An exposed β-strand offers a binder backbone hydrogen bonds, but any strand that pairs with it must also live with the surrounding side chains. On this bacterial DUF5615 domain-containing protein, those were an awkward mix of arginines, acidic loop residues and hydrophobic groups. All structures and outcomes described here were predicted by computation, and none was measured.

Target sequence: MQLLANENFPLVSVQLLRQAGYEVASITEDSPGIEDTEVLARAVDEQRIILTFDRDYGELIYRFRLPPPKGVIYLRFRPHTPEEPAAILLNLFQTQELQIEGWFTILERDRIRQRPLP

Starting minibinder, 78 residues: MLTEKEQKEIAKEIIKSFGLKEKNYIEFSLKGYVFILFVKDGKRIIAVIDKEGNIDYFKFSDLTFSEKDIERVFKKLQ

In silico complex, binder last:
Amino acid sequence: MQLLANENFPLVSVQLLRQAGYEVASITEDSPGIEDTEVLARAVDEQRIILTFDRDYGELIYRFRLPPPKGVIYLRFRPHTPEEPAAILLNLFQTQELQIEGWFTILERDRIRQRPLP
Amino acid sequence: MLTEKEQKEIAKEIIKSFGLKEKNYIEFSLKGYVFILFVKDGKRIIAVIDKEGNIDYFKFSDLTFSEKDIERVFKKLQ
Repeated sequence: MQLLANENFPLVSVQLLRQAGYEVASITEDSPGIEDTEVLARAVDEQRIILTFDRDYGELIYRFRLPPPKGVIYLRFRPHTPEEPAAILLNLFQTQELQIEGWFTILERDRIRQRPLP
Repeated sequence: MLTEKEQKEIAKEIIKSFGLKEKNYIEFSLKGYVFILFVKDGKRIIAVIDKEGNIDYFKFSDLTFSEKDIERVFKKLQ
């Protein structure tokens, strides 16, 4: 599982995911300021799962029909701390109960929604 | 649009992924959705599969299964 953290995804959470053994690239570290279309294109090229707080990726994939990446995780909540996104994601990944690859996954605090990627 | 049979095939994959045995979940169809009700890690979960293959997982910490739970889920699906 290879991940791509969008620019507004907390770097502390990127570091925590890496410490747990996940391969995480960060737009903040590699290519700050690039457009969401460029982030999407990189995730497709590198076969990565996008981690994001931005709603725009659904529109790019489903409405504009741009090629989908390996997966998308859209965190639809305001984190209490910079570490919280990593804690939620580690729990999600380690249980292995949900298929992440091939899905657009919306994480809310009491609801998980999944839509098949095209 | 998926047929009910196709929705139930997705339900089988969910049941397998959560490691659920036949006595540990309730599955039924209602108003074009397939529902799976179960308990995992001390939480009641309602998984809902629509005709497009979308899946919703609703987590309830304080609910017993009832018709009220299903109505609450329908409200959120709208």

In the starting model, the binder's fourth strand and the following loop formed backbone hydrogen bonds with target residues D110, I112 and Q114. Alongside, binder F18 rested against target E97 and L98. Every mutation below was in the binder, and every residue numbered 96 or higher belongs to the target.

K40L, in the second strand, ranked far worse than the starting design. The lysine had lain against target E97 and formed a salt bridge with it, whereas leucine only grazed Q96. A new hydrogen bond from binder S17 to the E97 backbone apparently could not replace the charge pair.

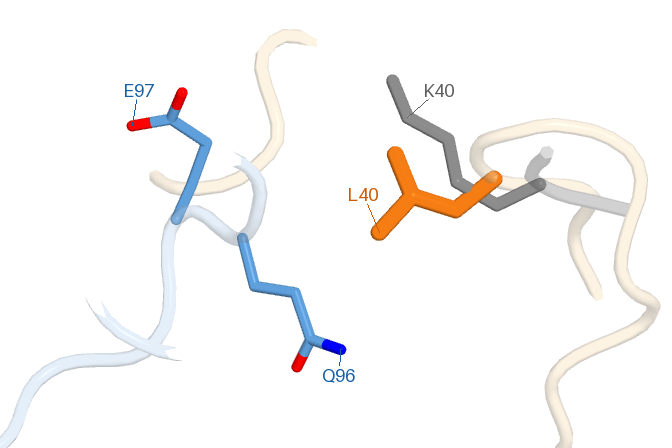
K40L with target Q96 and E97, showing the old side chain in gray, the new one in orange and the target in blue. These views use one predicted model apiece and draw its polar contacts as dashes; a bond that most other predictions lack is treated as absent in the text.

Y57E, in the fourth strand, made predicted binding far weaker. Tyrosine had covered target L98 and I112 while its backbone paired with I112, and the mutant could not be placed reliably. Those hydrophobic side chains were probably poor company for a carboxylate.

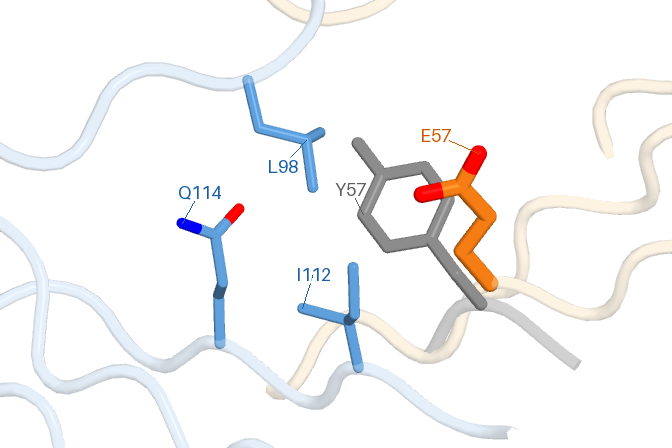
Y57E with target L98, I112 and Q114.

Next door, D56G gave much lower predicted affinity. The aspartate had formed a salt bridge with target R111 and leaned on R113. With glycine, the binding geometry became uncertain, plausibly because it both removed the charge and loosened the strand.

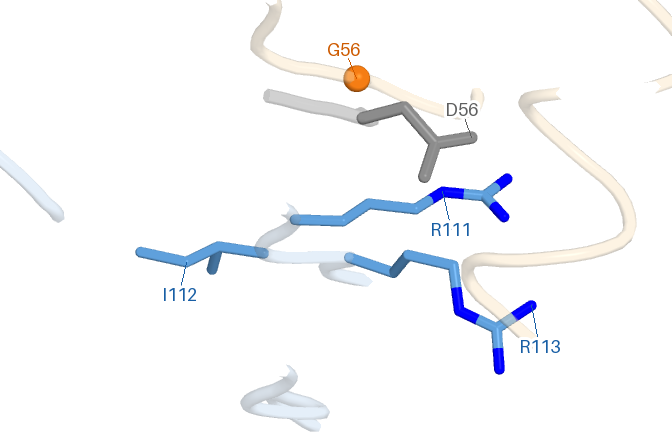
D56G laid onto the earlier design's pose, with target R111, I112 and R113.

I55T was predicted to impair binding severely. Isoleucine had nestled against target W103 and paired through its backbone with Q114, but the mutant yielded no dependable complex. Threonine also suits strands, so the loss of hydrophobic surface against the tryptophan was the likelier cause.

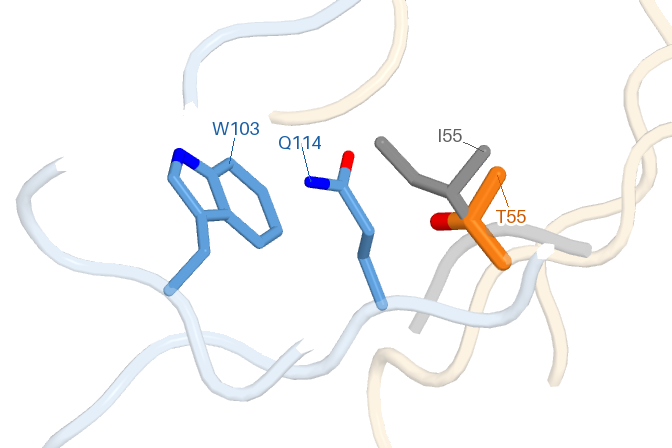
I55T with target W103 and Q114.

F58K, on the same strand, ranked far worse. The ring had rested on target R111, and lysine left the binder without a convincing placement. Putting a positive charge beside that arginine may have turned attraction into repulsion.

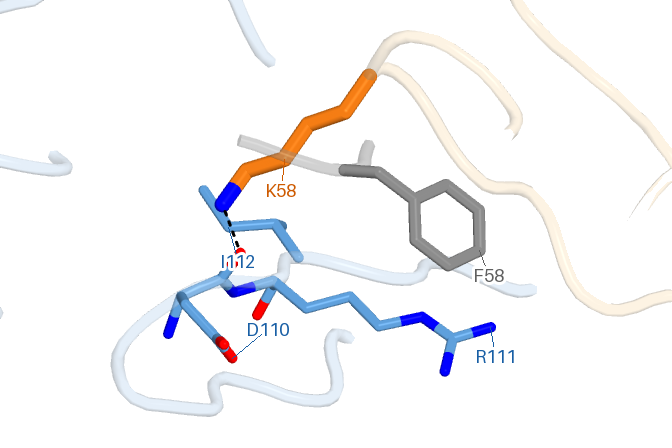
F58K with target D110, R111 and I112.

In the following loop, K59N gave higher predicted affinity and became the best design so far. Both residues touched target D110 and shared a backbone hydrogen bond with it, so the contacts did not explain the gain. Removing a positive charge near target R109 and R111 may have helped.

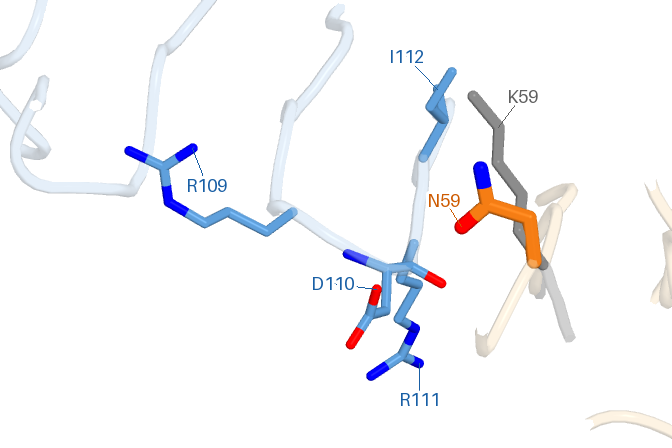
K59N with target R109, D110, R111 and I112.

Added to K59N, N54W+L77F was expected to reduce affinity sharply. N54, in the fourth strand, had contacted target R115, and tryptophan extended that reach to F104, I106, R113 and Q114. Binder E13 and E52 also gained contacts, while position 77, in the second helix, lost its faint touch on R111. However, binder Y57 lost its packing and backbone bond with I112, and F58 left R111. The bulky indole may have pried the strands apart, though neither mutation was tested alone.

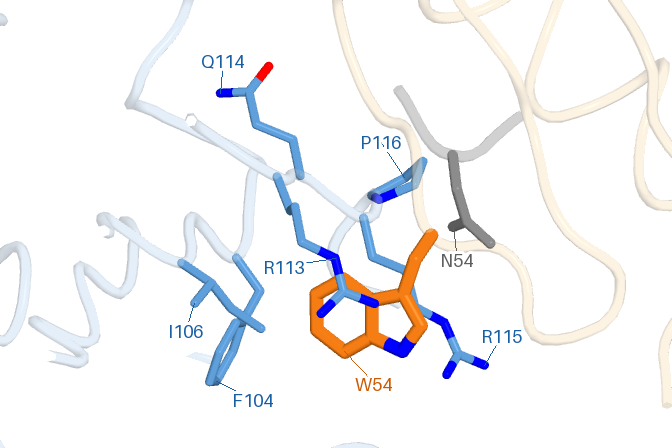
N54W with target F104, I106 and R113 through P116.

Predicted binding was far weaker with the loop mutation E52K. Neither residue held a lasting target contact, leaving no direct explanation. One possibility was longer-range repulsion between lysine and the arginine-rich target strand.

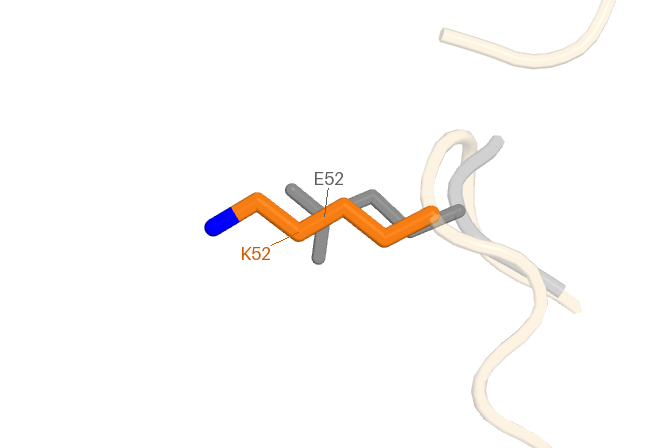
E52K, with no target residue close enough to draw.

K76L, in the second helix, ranked better and joined K59N in the best design so far. A backbone hydrogen bond to target R111 was present before and after, so the contacts gave no reason for the change. Shedding another positive charge near an arginine was a plausible one.

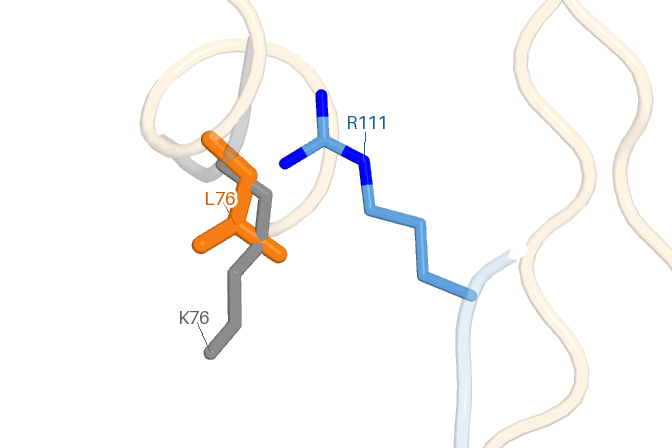
K76L with target R111.

K23E left predicted affinity about the same and was not kept. This loop position made no persistent contact with the target in either form, which suggested that charge mattered only in certain places.

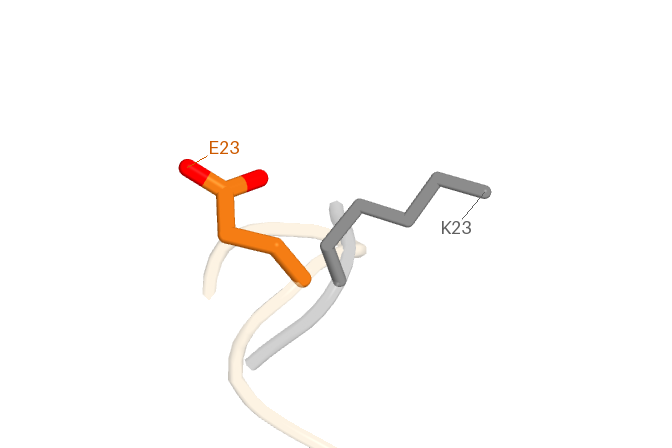
K23E, with no target residue near enough to show.

V73I, in the second helix, was predicted to impair binding. Neither side chain engaged the target steadily, so the interface offered no explanation. The extra carbon might have disturbed the binder's own packing.

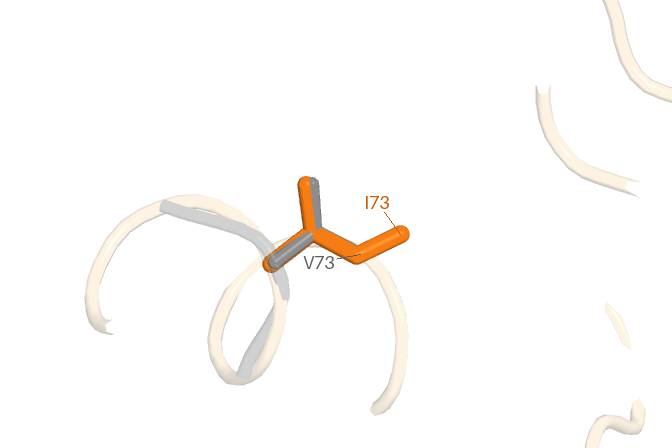
V73I, with no target residue within drawing range.

With N59F+F60Y, predicted binding was stronger, and this mutant, still carrying K76L, became the best design so far. F59 kept the backbone bond to target D110 and spread across R109, D110, R111 and I112, while Y60 lay against D110 as phenylalanine had. The broader contact at 59 was a tempting explanation, but the two mutations were never separated.

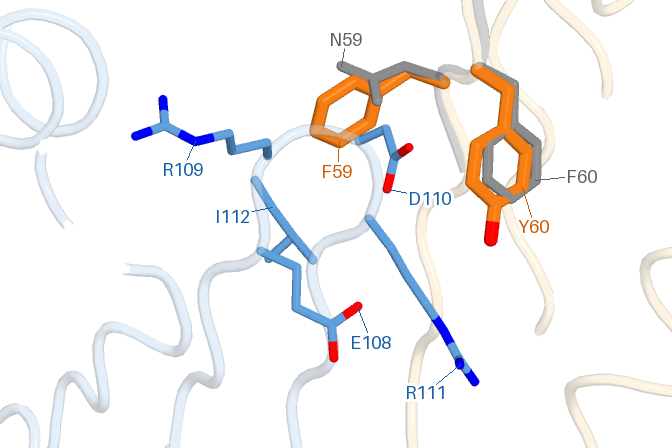
N59F+F60Y with target E108 through I112.

D56S lowered predicted affinity. By now the aspartate formed salt bridges with both target R111 and R113, whereas serine merely brushed I112 and R113. Together with the glycine mutant, this suggested that the arginine pair favored a negative partner.

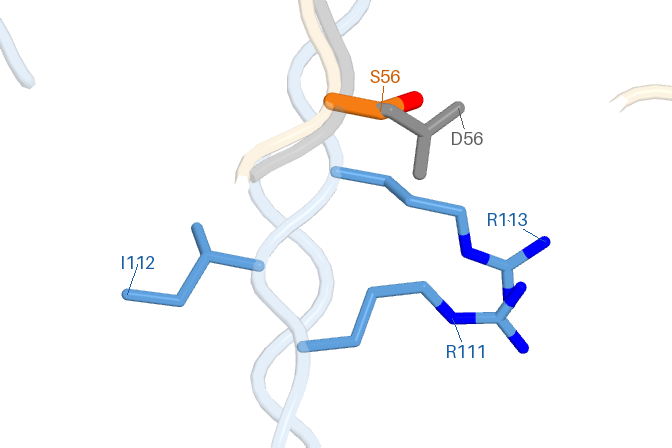
D56S with target R111, I112 and R113.

E52Q ranked about level with the best design so far and was set aside. Both side chains only skimmed target P116. Since neutralizing the position cost little, the earlier E52K result probably reflected the arrival of lysine more than the loss of the acid.

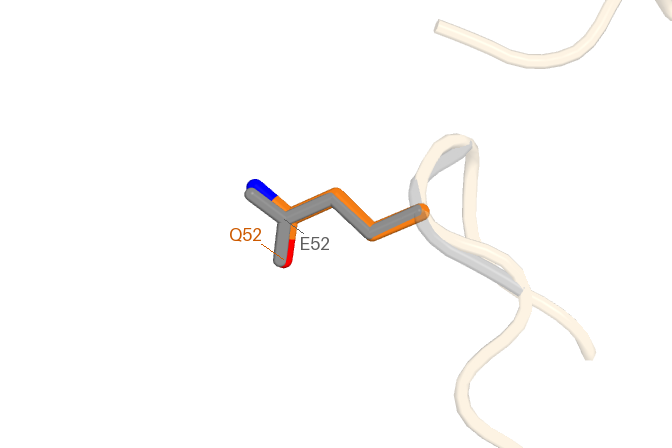
E52Q, with no target residue close enough to draw.

Y57K was expected to reduce affinity greatly. Where tyrosine had sat on target L98 and I112, lysine gave no trustworthy arrangement. Both charges had now fared badly here, pointing to a need for a large, uncharged side chain.

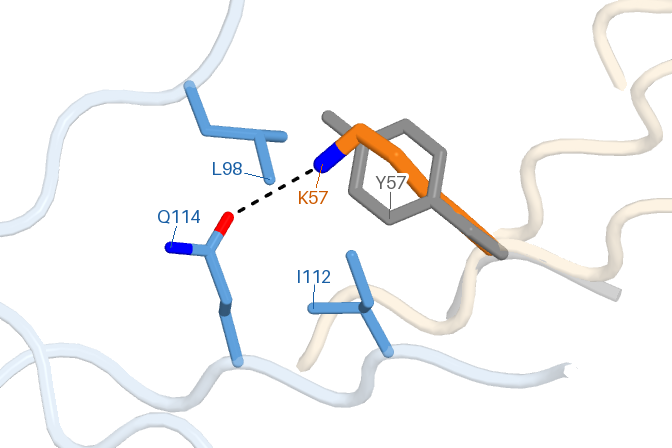
Y57K with target L98, I112 and Q114.

F59K+L63I ranked far worse. Lysine gave up the ring's broad packing and the backbone bond, keeping only glancing contact with target D110 and I112, and binder Y60 lost D110 too. Loop position 63 had no stable target contact either way. Lysine was the likelier culprit, consistent with K59N, though L63I could have contributed.

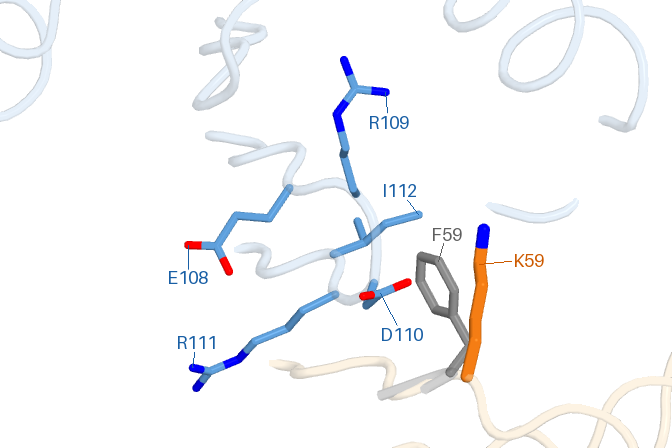
F59K with target E108 through I112.

K40R weakened predicted binding. Arginine preserved the salt bridge with target E97 but lost lysine's packing against it. Binder D41 also ceased to sit near the like-charged E97, as in K40L, without rescuing the result. Side-chain shape therefore seemed to matter along with charge.

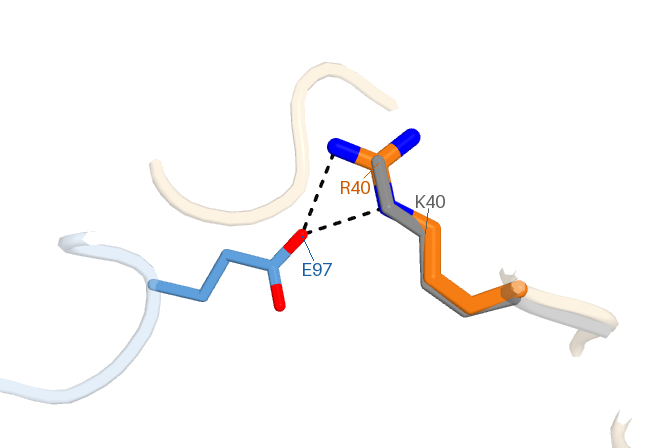
K40R with target E97.

Predicted affinity was lower for G53L+L76Q. In the fourth strand, leucine settled against target P116, which glycine had scarcely reached, and Q76 made a backbone hydrogen bond to R111, by then only lightly touched by L76. Binder D50 and N54 gained contacts with R113, and S17 traded packing on E97 for a hydrogen bond, but F59 came away from R109 and R111. That loss may have outweighed the gains, although neither mutation could be blamed individually.

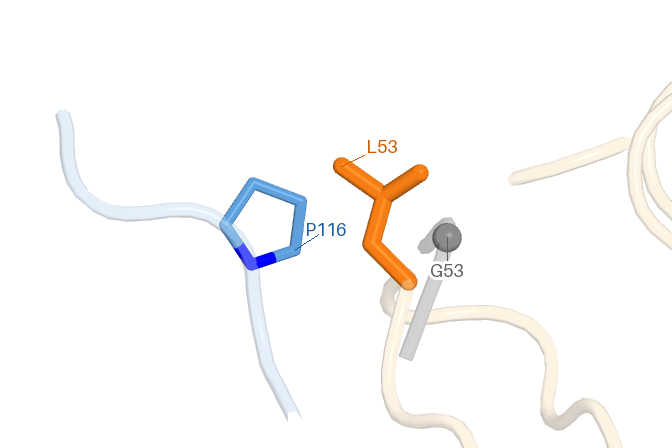
G53L with target P116.

The best design overall carried K59F+F60Y+K76L relative to the start. It ranked far better than the starting design, and its interface was predicted with confidence.

Final sequence: MLTEKEQKEIAKEIIKSFGLKEKNYIEFSLKGYVFILFVKDGKRIIAVIDKEGNIDYFFYSDLTFSEKDIERVFKLLQ

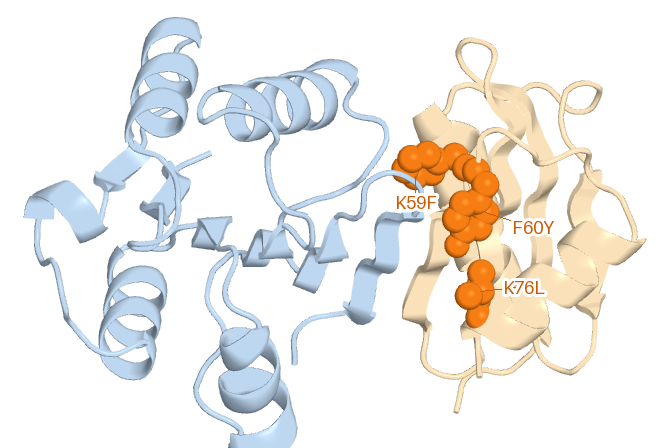
The final complex, with the target in pale blue, the binder in pale orange and the side chains that differ from the start as orange spheres.

For this target, the predictions favored a binder whose backbone paired with D110, I112 and Q114, with side chains matched to each neighbor. That meant hydrophobic I55 against target W103, acidic D56 between R111 and R113, aromatic Y57 over L98 and I112, and aromatic F58 on R111. Beside the strand, lysine at 40 suited target E97 better than leucine or arginine did. The models also favored the aromatic pair F59 and Y60 around target D110, and leucine over lysine at 76. They argued against charge at 57, a small polar residue at 55, losing the acid at 56, and lysine at 52, 58 or 59. Bulk at 53 or 54 also warranted caution: both double mutants that added it gained new contacts, gave up existing ones along the paired segment and ranked worse.